Interviewer: How does the starting design, an 83-residue minibinder, sit on its target, molybdenum cofactor guanylyltransferase from Pseudomonadota?

Target: MAVILAGGEARRMGGGDKTLIELGGKPILRHILDRLTPQCKDVIINANGDLNRFKSFGLSVIADRLDGFLGPLAGILAGLDAAAAQYPNKTHVLSLAGDTPFIPLNLVERMLNKASPTGLVCAASGGRTHPVFGLWPVSIRAELRDKLINDGIRKIDGFTAAYDVEICHFDGIPDPFFNINTSDDKDKADRILSQVL

Starting design: SKKEAVIYIEELLDNIEKFWEYYGGGGDDEKIEELAKKMEEKYEKMVELYENGEKNEELIKLYEEAKSYYEEALKYYKEYLKQ

Modelled complex:
Amino acid sequence: MAVILAGGEARRMGGGDKTLIELGGKPILRHILDRLTPQCKDVIINANGDLNRFKSFGLSVIADRLDGFLGPLAGILAGLDAAAAQYPNKTHVLSLAGDTPFIPLNLVERMLNKASPTGLVCAASGGRTHPVFGLWPVSIRAELRDKLINDGIRKIDGFTAAYDVEICHFDGIPDPFFNINTSDDKDKADRILSQVL
Amino acid sequence: SKKEAVIYIEELLDNIEKFWEYYGGGGDDEKIEELAKKMEEKYEKMVELYENGEKNEELIKLYEEAKSYYEEALKYYKEYLKQ
């Protein structure tokens, strides 16, 4: 199963949801789902704020269960807890960023081929790792909760440093893990979509 | 005014939440630096408006919560700068 980390809703105008920005007439989240659902049956969205803004996607939407702002590890923990409670046959959860519209079409297969019962997998491309794109054993959720709450760990690679992490390398042009942070990134993404093969 | 103070508090909280998203994911250093500057600006204005304005129980609670969240984010940001 997979969890898409969609983030929170802005309290003031001008923020909005990055994952709902449109590329080629579709939200980024739709681009992600069009590529992900053929390769993964069970997909949930992690988001905070008014969860109804994701209702049209027809997926379960879960909020973080922890007080305060704890970053992407809180969303990953929410996904692991959901798997443990609602998907008892799932042993692993794949995490994804909500701002990466061009994810590999073999992402799930490649990550699972690196999986072990206790090992973590991290995606990489272009000579860099992408910690938000991880494969997480459901069995680690208690330790993740402890480190997040009691030790104040916030960085994904700060948490995973204590584990054997397998790196799953992906190739592609354009970079399949290209993410959208700025208006320039959106312009680049629009140009990628406009290129007819 | 109380209205102005609430605006800056809510903008600060939005910036803090985004800070944690980038900080936690090993995000863009430029974005982390940008958010740190925005948080500081909103915090200073929040403090100014709060100290010079009328206060009620709701505003006091909101202010102390935002102050606490900012101080925590600042602590982690200072550790980030050491790396």

Designer: All structures and outcomes here are a model's predictions, plausible but unmeasured. Binder helix 1 sets E10, D14 and E17 against the target's R11 and R12 loop, surrounds target F69 with L13, I16 and W20, and hydrogen-bonds backbone to backbone from G24 to target I156. Helix 3 adds contacts around target F69 and R154. The best design so far serves as the reference.

Interviewer: How do E17Y, G24W and Y76R affect predicted binding?

Designer: Negatively, and severely. No reliable pose emerges. The mutations remove E17's salt bridge to target R11 and put a positive charge near target R154, while tryptophan may crowd G24's close backbone approach. Any could be responsible.

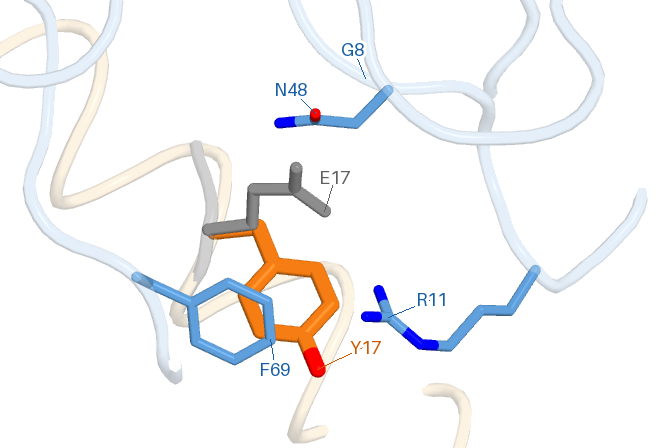
E17Y overlaid on the earlier pose, with the old side chain gray, the new one orange, and target residues including R11 and F69 blue. Throughout, dashed lines are the polar contacts of just the one model drawn; the text counts only contacts that most of the models share.

Interviewer: I need a binder at least as good as the reference. Does E10R, G24Y, D28T and Y80D clear that bar?

Designer: No, it is predicted to fall far short, with its placement uncertain. E10 pairs with target R12 in the reference, so reversing its charge probably causes repulsion. G24 also gains a bulky ring.

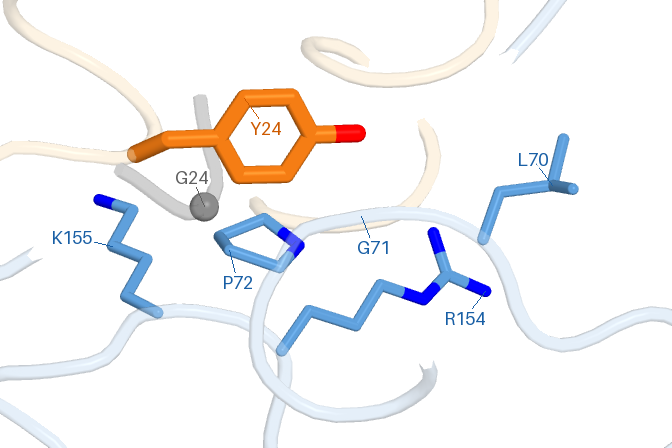
G24Y with target L70, P72, R154 and K155.

Interviewer: Would V6L, E10D, E11Y and D14N make a stronger or weaker binder?

Designer: Much weaker in the model, which cannot place it reliably. E10, E11 and D14 all meet the target's arginine loop, so removing two negative charges and shortening the third side chain may undo that fit.

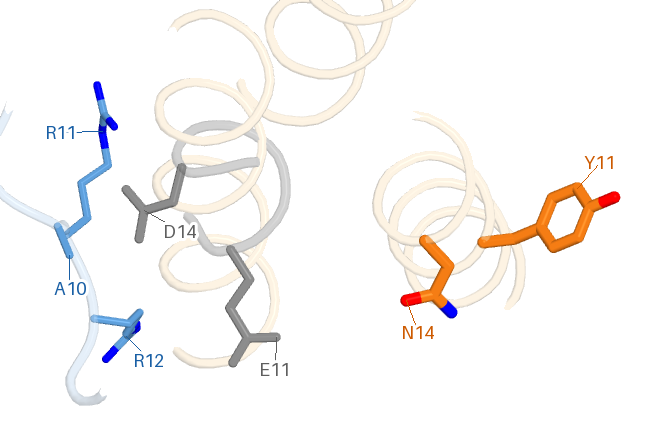
D14N and E11Y overlaid on the earlier pose, beside target A10, R11 and R12.

Interviewer: What is the predicted effect of L13F and Y23W?

Designer: Strongly negative. L13 lies against target R11 and F69, and Y23 against target R154 and K155. Larger side chains may not fit, but there is no dependable pose to check.

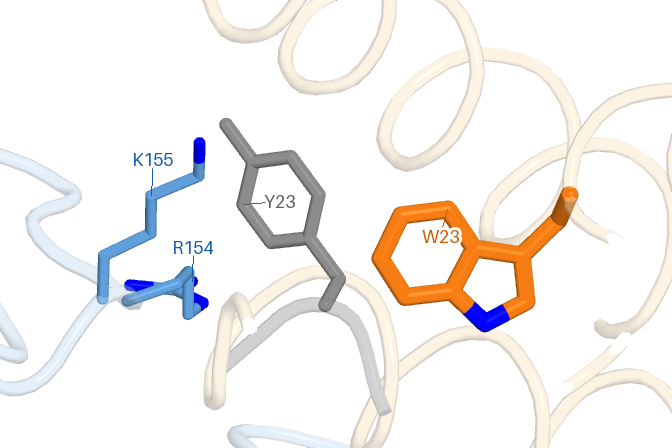
Y23W overlaid on the earlier pose, beside target R154 and K155.

Interviewer: Does the variant with W20M, E21W, N56D and Y63F measure up to the reference?

Designer: Yes, it surpasses it in the prediction and becomes the reference. E21 only grazes the target, whereas W21 rests against target L5, G7, G8 and P72, a largely nonpolar patch that plausibly prefers a ring to a charge. M20 retains target F69 and R154, and positions 56 and 63 make no lasting contact. Binder D28 gains a salt bridge to target R128, while I7 and D14 lose some arginine contacts. No mutation is isolated, so the credit goes to the set.

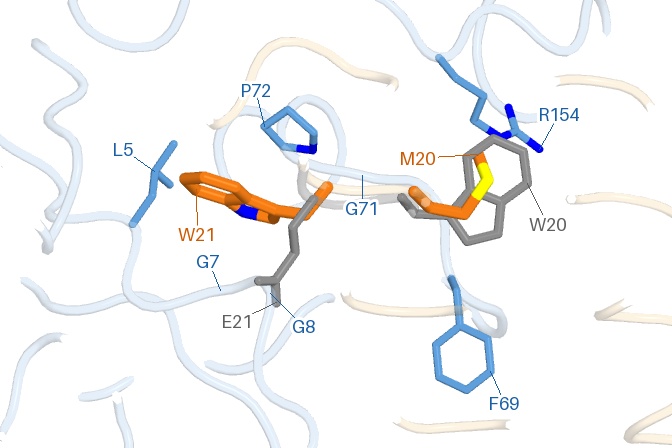
E21W and W20M with target L5, G8, F69, P72 and R154.

Interviewer: Stronger or weaker with E17I and G24D?

Designer: Predicted to be much weaker, with no settled pose. In the reference, E17 touches target A10 and F69, and G24 still bonds to target I156. Even aspartate may be too large there, though E17I confounds that reading.

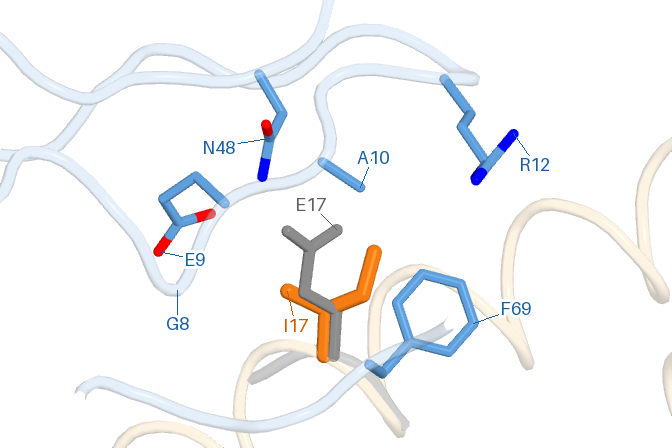
E17I overlaid on the earlier pose, near target A10, R12 and F69.

Interviewer: What do I7M, L13Q, Y23S and K31T do to binding?

Designer: The computed effect is strongly negative, and the pose is unresolved. Serine cannot replace the surface that Y23 lays along target R154 and K155, which may matter. Glutamine also makes position 13 polar beside target F69.

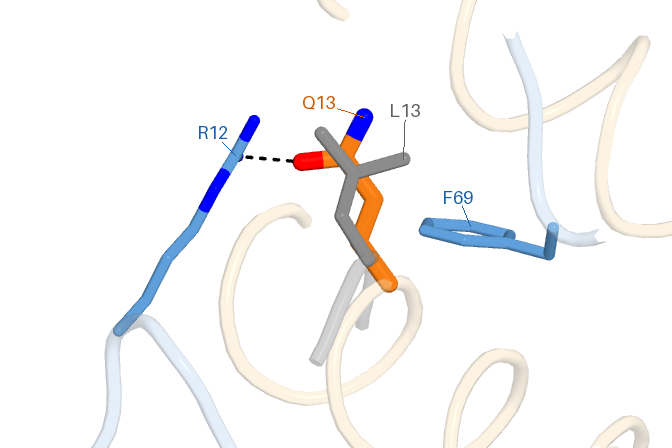
L13Q with target R12 and F69.

Interviewer: Is the E10L, L13I and K18M variant at least as good as the reference?

Designer: No, the model puts it far below and finds no convincing placement. Binder K18 gives up the charge that pairs with target E9, and E10 its charge beside target R12. Lost electrostatic attraction is plausible, though branching at position 13 could contribute.

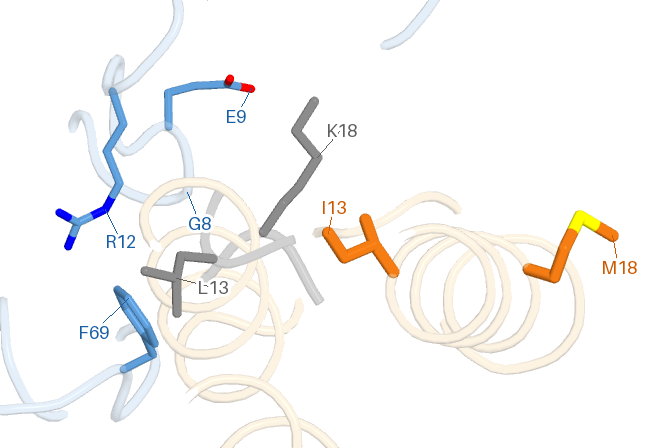
K18M and L13I overlaid on the earlier pose, near target E9, R12 and F69.

Interviewer: Would you call K2Q with L13E stronger or weaker?

Designer: Stronger, as modelled, and both carry forward. E13 keeps leucine's contact with target F69 and adds a salt bridge to target R11, so an acid seems to suit this edge of the basic loop. Q2 stays off the interface, and binder Y22 loses its hydrogen bond to target K18.

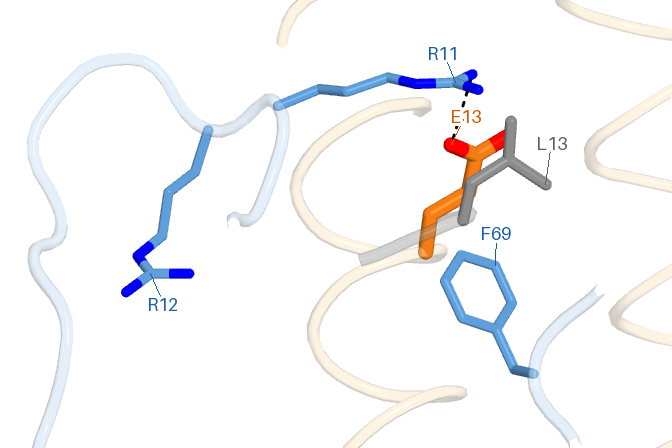
L13E with target R11, R12 and F69.

Interviewer: What is the expected effect of I7W, E17L, M20F and Y69Q?

Designer: Negative. Binder positions 17, 20 and 69 all let go of target F69, as do E13 and I16. L17 also lacks glutamate's hydrogen bond to the backbone of target G8, and W7 adds no stable contact. Dismantling the cluster around target F69 probably explains the decline.

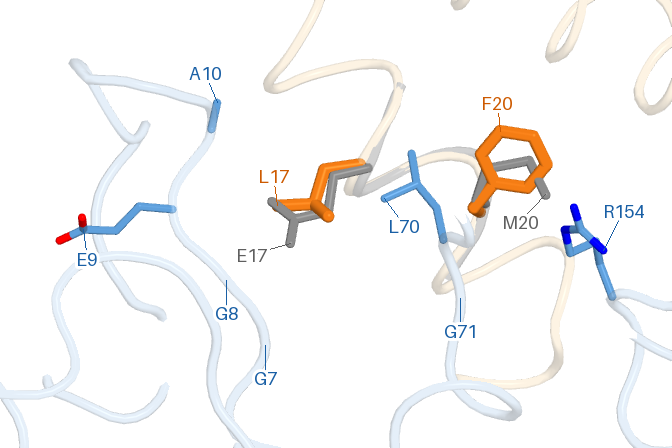
M20F and E17L with target G8, L70 and R154.

Interviewer: Does I7Y, D14L and I16V clear the bar?

Designer: No, it misses widely in the prediction, without a trustworthy pose. Leucine cannot keep D14's salt bridge to target R12, and valine shortens a side chain touching target F69. I suspect the lost charge, but this variant cannot separate them.

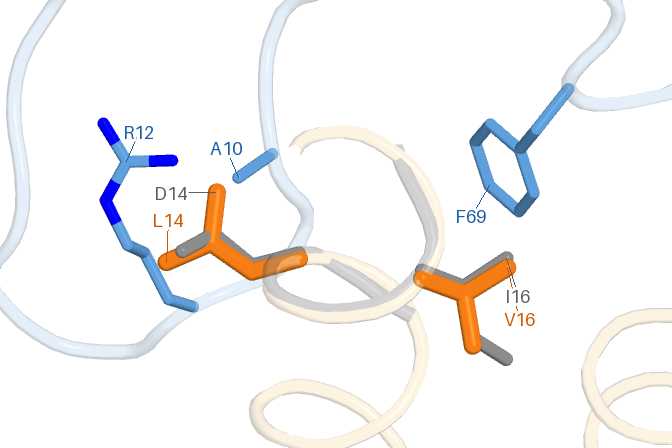
D14L and I16V overlaid on the earlier pose, beside target A10, R12 and F69.

Interviewer: With E13L, I16V and G25V, is the binder stronger or weaker?

Designer: Stronger by prediction, making this the reference. G25 hardly reaches the target, while V25 nestles against target P72 and V132, plausibly filling nonpolar space. L13 and V16 both touch target F69, so I16V is tolerable here. Position 13 gives up its salt bridge to target R11, but D14 gains one.

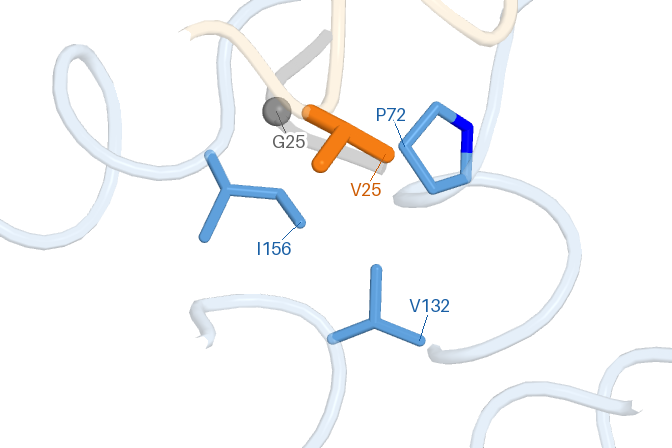
G25V with target P72, V132 and I156.

Interviewer: How do D14Q, E72W and Q83E affect predicted binding?

Designer: Very negatively. D14 pairs with target R11 and hydrogen-bonds to the backbone of R11 and R12, whereas the longer, neutral Q14 only brushes that loop. W72 trades a salt bridge with target R154 for contact with target F69 and L70. E83's new salt bridge to target K155 apparently cannot compensate.

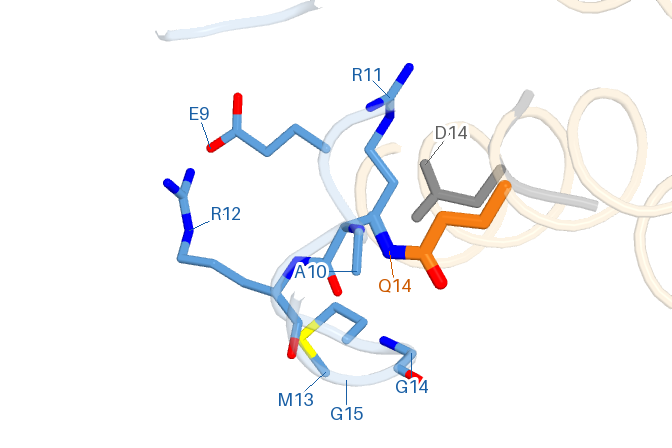
D14Q with target A10, R11, R12 and M13.

Interviewer: Does E10V with E17I at least match the reference?

Designer: No, it is expected to fall far short. Salt bridges to target R12 and R11 disappear. V10 instead touches target M13, and I17 target G8 and L70. Neighbouring binder residues lose arginine contacts too, suggesting that nonpolar packing is a poor substitute for these acids.

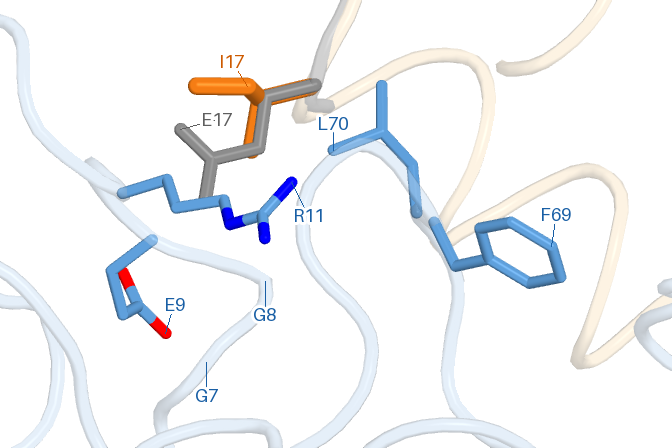
E17I with target G8, R11, F69 and L70.

Interviewer: Stronger or weaker with Q2N, I7E, D14N and A36V?

Designer: Weaker, the model predicts. N14 is about aspartate's size, yet loses its salt bridge and hydrogen bonds to the target loop, which suggests charge matters. E7 also loses isoleucine's contact with target R12, while positions 2 and 36 remain off the interface.

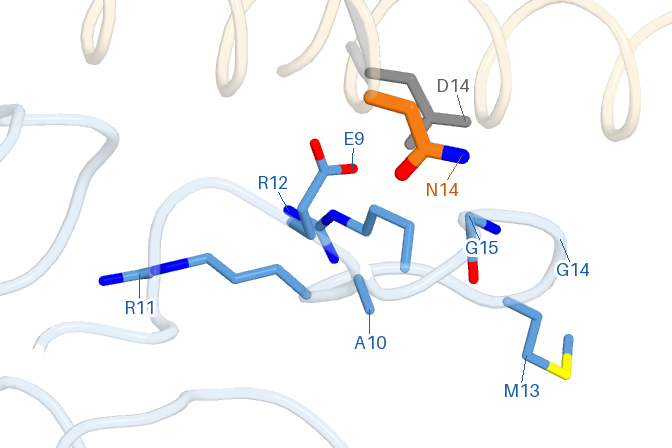
D14N with target R11, R12, M13 and G14.

Interviewer: Which design comes out best overall?

Designer: The one carrying K2Q, I16V, W20M, E21W, G25V, N56D and Y63F. It is predicted to be far better than the start, with a confidently modelled interface.

Final design: SQKEAVIYIEELLDNVEKFMWYYGVGGDDEKIEELAKKMEEKYEKMVELYENGEKDEELIKLFEEAKSYYEEALKYYKEYLKQ

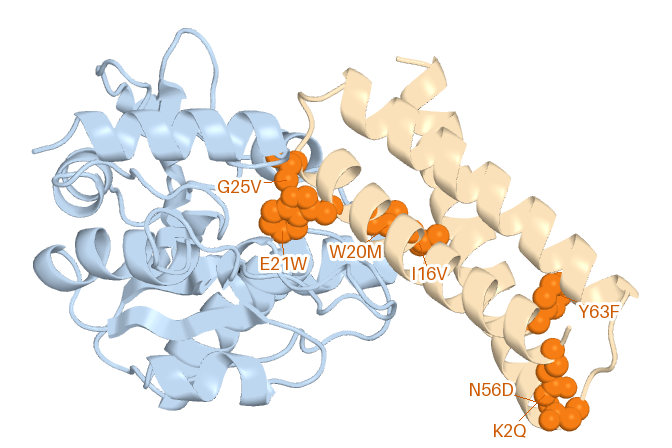
The final complex, with the target pale blue, the binder pale orange and side chains changed from the start as orange spheres.

Interviewer: What does this target want from a binder?

Designer: The predictions favor acids at binder positions 10, 14 and 17 facing target R11 and R12, especially aspartate at 14. They favor enclosing target F69 with L13, V16, M20 and Y69, though glutamate also serves at 13, and covering target P72 and V132 with nonpolar W21 and V25. Binder Y23, E72 and Y76 hold target R154, and Y22 hydrogen-bonds to target K18 and N181. Since mutations come in groups, these preferences are inferences. The predictions argue against replacing glycine at 24, stripping the acids that face the arginines, or opening the cluster around target F69.